# Mutating an antibody Fv against a Pseudomonadota glutathione peroxidase

Target, glutathione peroxidase (possibly a single domain): MNDTATLPPLPDRLSIDPSSPFHNRDVFQREIGIRFNDKDRYDVEEYCLSEGWIKVAAGKTLDRRGKPMLIKLKGKVEAFYK

Starting Fv: VH: QVQLQESGPGLVKPSETLSLTCTVSGFSVSSANWHWVRQAPGKGLEWLGVIMPSGNTYYNTPFTSRLTISVDTSKNQFSLKLSSVTAADTAVYYCARQGVDRSFHWGQGTLVTVSS VL: EIVLTQSPDFQSVTPKEKVTITCRASQSKFIRIHWYQQKPDQSPKLLIKHTSILQSGIPSRFSGSGSGTDFTLTINSLEAEDAATYYCQQYMMYPSTFGQGTKLEIK

The predicted pose of the binder on its target:
């Protein structure tokens, strides 16, 4: 549908967290899809393609700023614009 | 396409439990964080809580003793139960899917009136 | 909990004027906000994500900015269809919170 040639390339590593050095707001100009082990995931807080992992919130624990604590899941990761 | 539809009784008596279901189509309920938000008539939006694929939840502080959010993977649904309701719980209730960008994809909303 | 305070609560505005709505957060560190538009009897509609990114399909007269504790939504040439209530949301910290809303009416 969309003209992906005008979008920045998705980075190797991306975090939704503004405090992260891997935060990049501009890639969210269009909806992003993430597959983890060939299954669509929409709960991803951070990914790394080359290292093969995603980070997700999994429990009730919050950090000292009130953000949910994340766990790392290792596996095959794909990221793409929808 | 992901579609969300809230369903449940539109009228609940005081002191009873408000129970709503959000039916998800075109999308696996196991693949996202799912939220409930409500809006009392003429008032603002109030976040109630979230359920994660792990099954774990986080509830907004005023609701921690009364609110339960749960998932039924076999029906591809998630639900809300709010116990011991009063007139203050009268609101439009929205279910929502969290996107990768943390935005909400909202259901249509359903009005629940708490009245004797 | 992060409290979001919007200003003004209500504004009556003339078409084609510029409108600025503010959202102030009670804490300053590392938040982003979304802006939603809500018309009567409708679900909220996302306008601006991550403080400044225009959602697909939203007219370019809408823009967002801000950092730290202070965020703004701007409508550069107001149209009659923009009569609605506007909410900011912070989504990084739990509980997620919304501003109290700003109602815009057209003169």
């Amino acid at each position: 549908m969309n003209d992906t040639a005008t979008l920045p390339p998705l980075p190797d590593r991306l975090s939704i967290d503004p405090s992260s050095p891997f935060h990049n707001r501009d890639v969210f100009q269009r909806e992003i899809g993430i597959r983890f082990n060939d299954k669509d995931r929409y709960d991803v807080e951070e990914y790394c393609l080359s290292e093969g992992w995603i980070k997700v919130a999994a429990g009730k624990t919050l950090d000292r700023r009130g953000k949910p604590m994340l766990i790392k899941l290792k596996g095959k990761v794909e990221a793409f614009y929808k | 396409q992901v579609q969300l539809q809230e369903s449940g009784p539109g009228l609940v008596k005081p002191s009873e439990t408000l129970s709503l279901t959000c039916t998800v189509s075109g999308f696996s309920v196991s693949s996202a964080n799912w939220h409930w938000v409500r809006q009392a008539p003429g008032k603002g939006l109030e976040w109630l809580g979230v359920i994660m694929p792990s099954g774990n939840t986080y509830y907004n502080t005023p609701f921690t003793s009364r609110l339960t959010i749960s998932v039924d993977t076999s029906k591809n649904q998630f639900s809300l139960k709010l116990s011991s309701v009063t007139a203050a719980d009268t609101a439009v209730y929205y279910c929502a899917r969290q996107g990768v960008d943390r935005s909400f994809h909202w259901g249509q909303g359903t009005l629940v009136t708490v009245s004797s | 909990e992060i409290v979001l305070t919007q200003s003004p609560d209500f504004q009556s505005v003339t078409p084609k004027e510029k409108v600025t709505i503010t959202c102030r957060a009670s804490q300053s560190k590392f938040i982003r906000i979304h802006w939603y538009q809500q018309k009567p009897d409708q679900s909220p509609k996302l306008l601006i994500k991550h403080t400044s990114i225009l959602q697909s399909g939203i007219p370019s007269r809408f823009s967002g900015s801000g950092s730290g504790t202070d965020f703004t939504l701007t409508i550069n040439s107001l149209e009659a269809e923009d009569a609605a209530t506007y909410y900011c949301q912070q989504y990084m910290m739990y509980p997620s919170t919304f501003g109290q809303g700003t109602k815009l009416e057209i003169k």

The site is mostly loops, including I16 to S19, K39 to V44 and much of A57 to P68. Helical R25 and F28 and strand residues I32, I34 and E45 also contribute.

Antibody residues are marked HC (heavy chain) or LC (light chain), and unmarked residues are the target's. Numbering is sequential along each chain. All structures and outcomes here are computed predictions, with no binding measured. The incumbent is the best design so far, on which each new one is built.

## HC S to Y at position 28, HC Y to D at position 58

Problem: Is this variant expected to keep, gain or lose binding?

Solution: It likely loses a great deal, so the starting design stays. HC S28 has no steady contact, whereas HC Y58 in CDR-H2 rests against L62. Aspartate may suit that hydrophobic neighbour poorly, but the variant cannot be placed reliably and neither mutation is isolated.

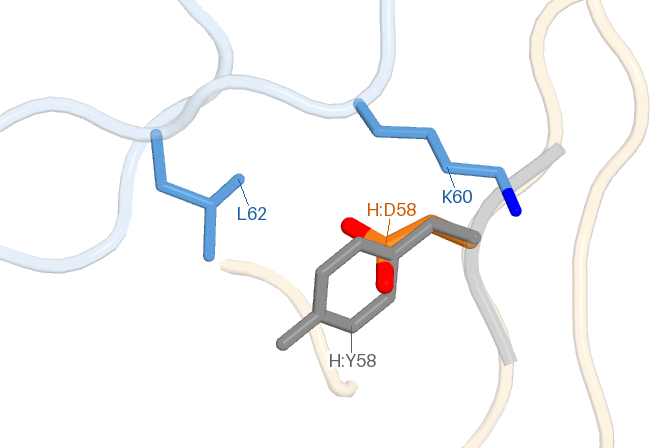
HC Y to D at position 58, overlaid on the earlier pose near K60 and L62, with the old side chain gray, the new orange and target residues blue. Here and below, any dashes link polar atoms that lie close in one sampled model; the discussion ignores those that don't recur across predictions.

## HC Y to Q at position 58, HC D to I at position 101

Problem: Would these mutations hurt the antibody's grip?

Solution: Yes, predicted binding falls sharply, and both are dropped. In the incumbent, HC Y58 meets L62 and HC D101 in CDR-H3 meets F28. Either contact could matter, but no trustworthy pose shows what replaces them.

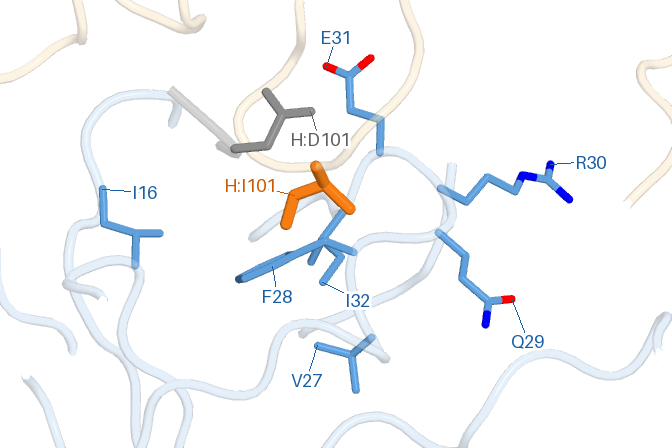
HC D to I at position 101, with I16 and V27 to I32.

## HC A to S at position 32

Problem: Report the expected outcome relative to the incumbent.

Solution: Binding is likely much impaired, so alanine stays. HC A32 in CDR-H1 only grazes Y42 and D43, and the variant's placement is uncertain. These contacts do not explain so large a loss.

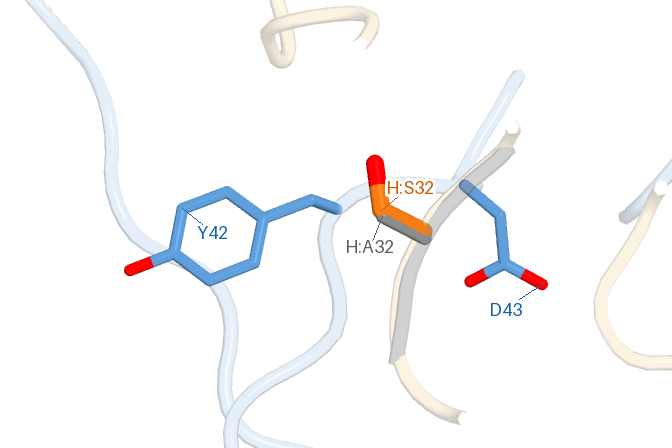
HC A to S at position 32, overlaid on the earlier pose near Y42 and D43.

## HC S to D at position 31, LC R to Y at position 32

Problem: Should this design keep, gain or lose binding?

Solution: It likely gains, and becomes the incumbent. HC D31 trades serine's hydrogen bond to the D40 backbone for a salt bridge with K39 and contact with R41, keeping its backbone bond to Y42. In CDR-L1, LC Y32 retains contact with P18 and R25, hydrogen-bonds to H23 and removes a positive charge beside R25. Better charge matching at either position may explain the gain.

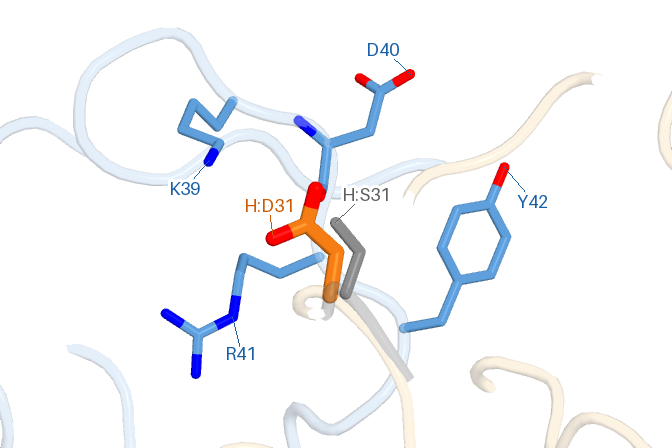
HC S to D at position 31, with K39 to Y42.

## LC M to N at position 92

Problem: Would this CDR-L3 mutation weaken the hold?

Solution: Yes, it is predicted to, so methionine stays. LC M92 lies against D17 and P18, while asparagine keeps only P18. A shorter, polar side chain may cover this loop less well, despite new CDR-H2 hydrogen bonds to G59.

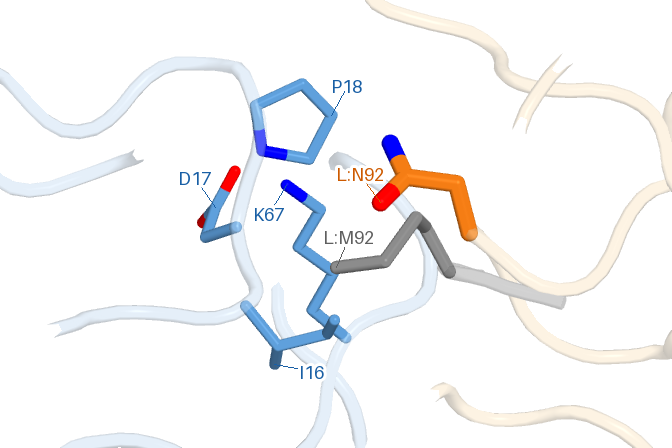
LC M to N at position 92, with I16, D17, P18 and K67.

## HC F to A at position 27

Problem: Report how binding should compare with the incumbent's.

Solution: It is likely comparable, and the incumbent stands. Both side chains touch Y42, which HC A32 now also contacts, so the ring appears dispensable.

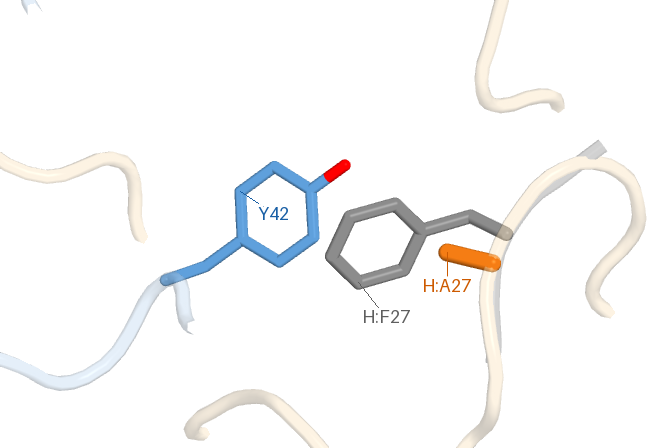
HC F to A at position 27, beside Y42.

## LC M to G at position 93

Problem: Is binding expected to hold, rise or fall?

Solution: It likely holds, leaving the incumbent in place. LC M93 lies along R65, G66 and K67, whereas glycine merely brushes R65 and G66. That packing may add little, or new CDR-H2 bonds to G59 may compensate.

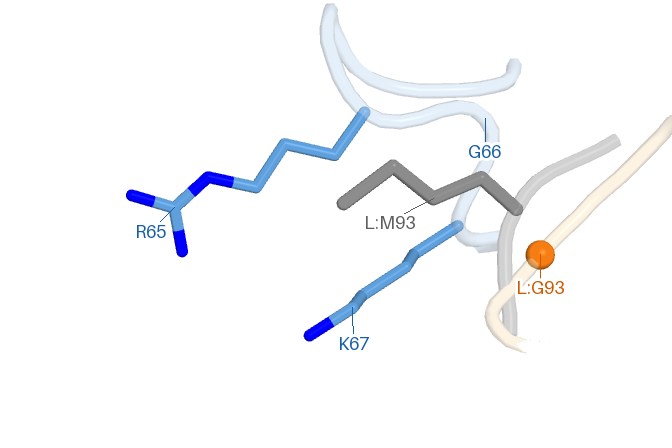
LC M to G at position 93, with R65 to K67.

## HC R to T at position 97

Problem: Would this CDR-H3 mutation hurt the grip?

Solution: No, predicted binding holds steady, and the incumbent remains. HC R97 leans on Y42, while threonine makes no lasting contact, suggesting that arginine contributes little.

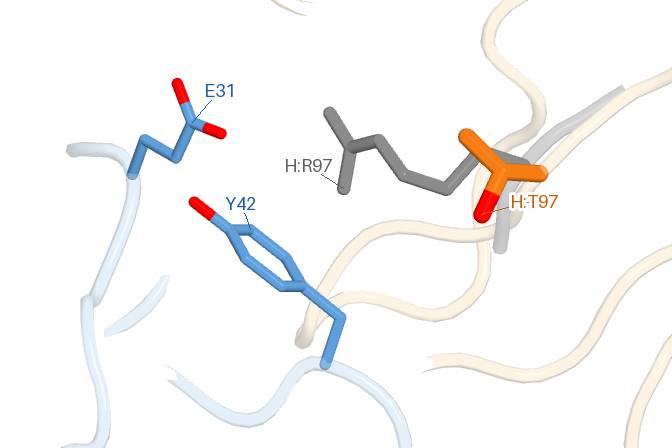
HC R to T at position 97, with E31 and Y42.

## HC G to W at position 99, LC H to E at position 50

Problem: Report this pair's expected effect on binding.

Solution: Binding is likely impaired, so neither is kept. HC G99 skims Y42, while tryptophan reaches E31, Y42 and K82. In CDR-L2, LC E50 gains a salt bridge with R25 and a hydrogen bond to H23 but loses histidine's contacts with I16 and F28. Lost hydrophobic packing or tryptophan's bulk may outweigh the additions.

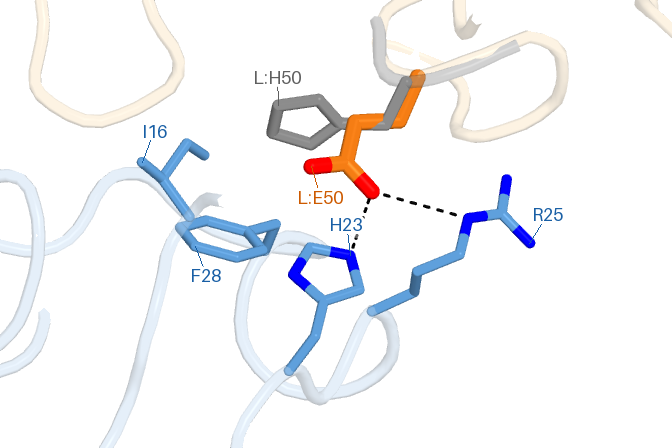
LC H to E at position 50, with I16, H23, R25 and F28.

## HC R to E at position 97

Problem: Should this charge reversal keep, gain or lose binding?

Solution: It likely keeps it, and the incumbent stays. Glutamate scarcely reaches Y42, where arginine rests. Together with threonine, this suggests that charge matters little here.

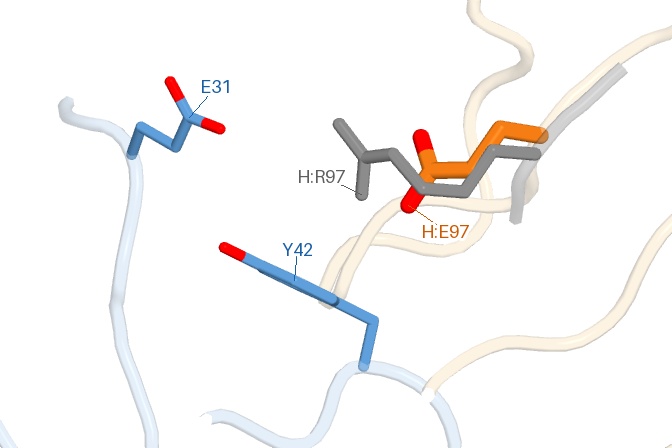
HC R to E at position 97, with E31 and Y42.

## HC W to L at position 34, LC H to Q at position 50

Problem: Would these mutations loosen the grip?

Solution: No, predicted binding improves, and both carry forward. Neither residue at HC position 34 steadily touches the target. LC Q50 keeps the backbone hydrogen bond to R25 and contact with R25 and F28, but loses I16. The contacts do not explain the gain or reveal which mutation supplies it.

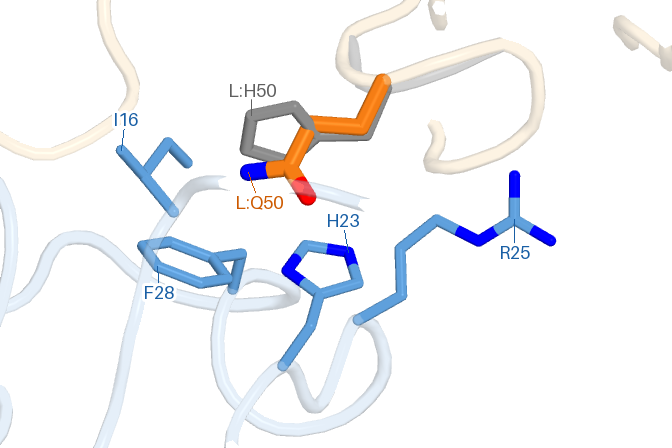
LC H to Q at position 50, with I16, H23, R25 and F28.

## HC M to Y at position 52

Problem: Report the expected outcome of this CDR-H2 mutation.

Solution: Binding is likely improved, making this the incumbent. Like methionine, tyrosine sits against A57 and A58. Elsewhere, HC N33 now meets D43 and HC Q98 hydrogen-bonds to E45. The ring may fit these small alanines better and help seat neighbouring loops.

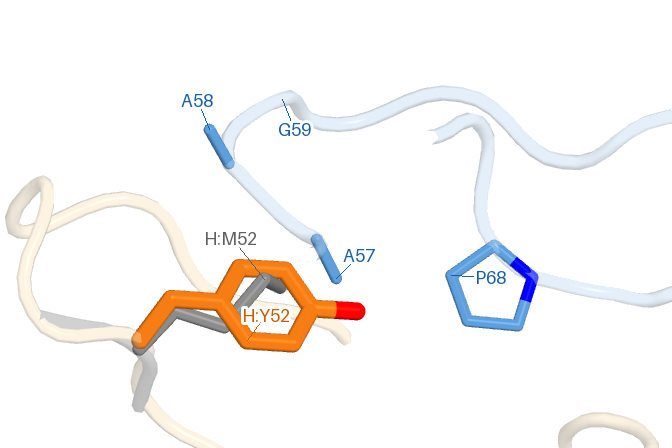
HC M to Y at position 52, with A57 to G59 and P68.

## HC Y to R at position 58, LC I to V at position 53

Problem: Is this variant expected to keep, gain or lose binding?

Solution: It likely loses heavily and is discarded. HC R58 still touches L62 and adds a bond to the K60 backbone. The smaller LC V53 keeps R25 and Q29 but loses F28, and the HC Q98 bond to E45 disappears. Losing either the tyrosine ring or the F28 contact could be responsible.

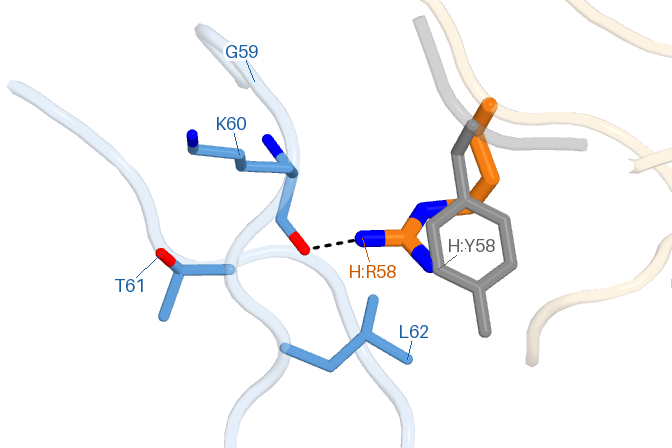
HC Y to R at position 58, with G59 to L62.

## LC Y to R at position 32, LC Q to H at position 50

Problem: Would restoring these starting residues hurt the grip?

Solution: No, binding is expected to hold, and the incumbent stays. LC R32 loses H23 and again puts positive charge near R25, while LC H50 regains I16. The effects may cancel, or the earlier gains may owe more to HC D31 and HC L34.

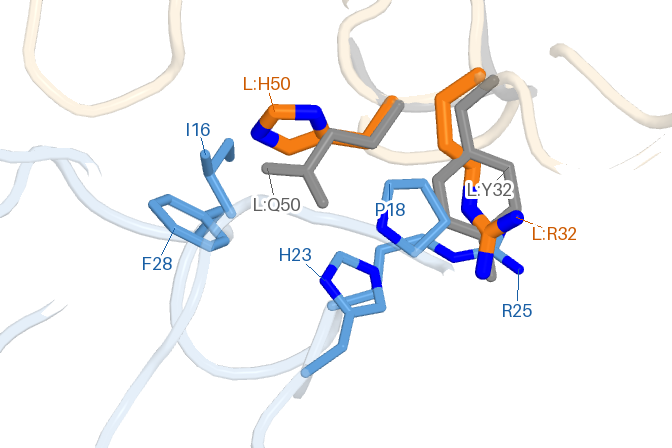
LC Y to R at position 32 and LC Q to H at position 50, with I16, P18, H23, R25 and F28.

## HC R to F at position 97, HC R to N at position 102

Problem: Report the expected outcome against the incumbent.

Solution: Binding is likely far weaker, and both are rejected. HC R97 touches Y42, while HC R102 touches I16 and forms a salt bridge with E45. No dependable pose emerges. Since HC position 97 tolerates threonine and glutamate, removing that bridge is the likelier cause, although phenylalanine may also fit badly.

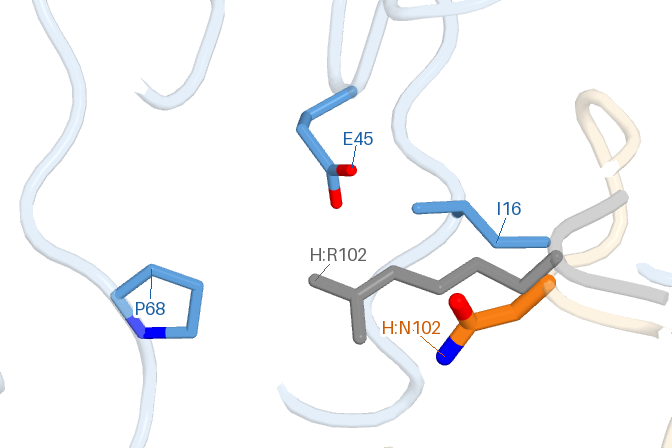
HC R to N at position 102, overlaid on the earlier pose near I16, E45 and P68.

## HC V to M at position 100, LC L to D at position 54

Problem: Should binding hold, rise or fall?

Solution: It likely holds, so the incumbent remains. HC M100 keeps valine's contact with I34 and adds L14 and Y47, while either residue at LC position 54 only grazes Q29. Lost LC packing against H23 and R25 may offset the added hydrophobic contact.

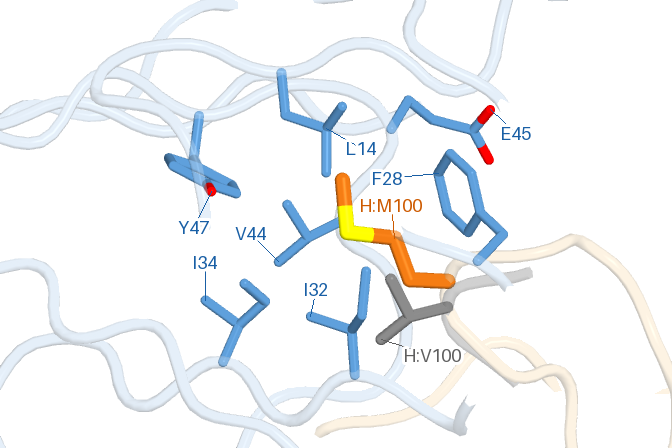
HC V to M at position 100, with surrounding residues including L14, I34 and Y47.

## The final design

Best design overall: VH: QVQLQESGPGLVKPSETLSLTCTVSGFSVSDANLHWVRQAPGKGLEWLGVIYPSGNTYYNTPFTSRLTISVDTSKNQFSLKLSSVTAADTAVYYCARQGVDRSFHWGQGTLVTVSS VL: EIVLTQSPDFQSVTPKEKVTITCRASQSKFIYIHWYQQKPDQSPKLLIKQTSILQSGIPSRFSGSGSGTDFTLTINSLEAEDAATYYCQQYMMYPSTFGQGTKLEIK

It carries HC S to D at position 31, W to L at position 34 and M to Y at position 52, plus LC R to Y at position 32 and H to Q at position 50. Predicted binding is far better than at the start, with a confidently modelled interface.

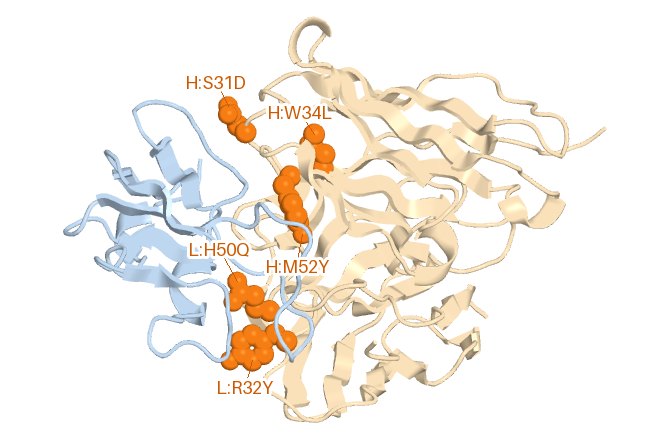
The final complex, with the target pale blue, the antibody pale orange and mutated side chains as orange spheres.

## What this target wants

Along the A57 to P68 stretch, the predictions favor tyrosines at HC positions 52 and 58. HC Y52 is the only gain traced to a single mutation. Every design replacing HC Y58 fares far worse, though each carries a second mutation.

They also appear to favor complementary charges, with HC D31 facing K39 and HC R102 facing E45, along with methionine at LC position 92 against D17 and P18. Contact with F28 from LC positions 50 and 53 seems worth preserving. HC positions 27, 97 and 100 and LC position 93 look more forgiving.

The predictions argue against serine at HC position 32, asparagine at LC position 92 and, more tentatively, trading hydrophobic packing for extra polar bonds.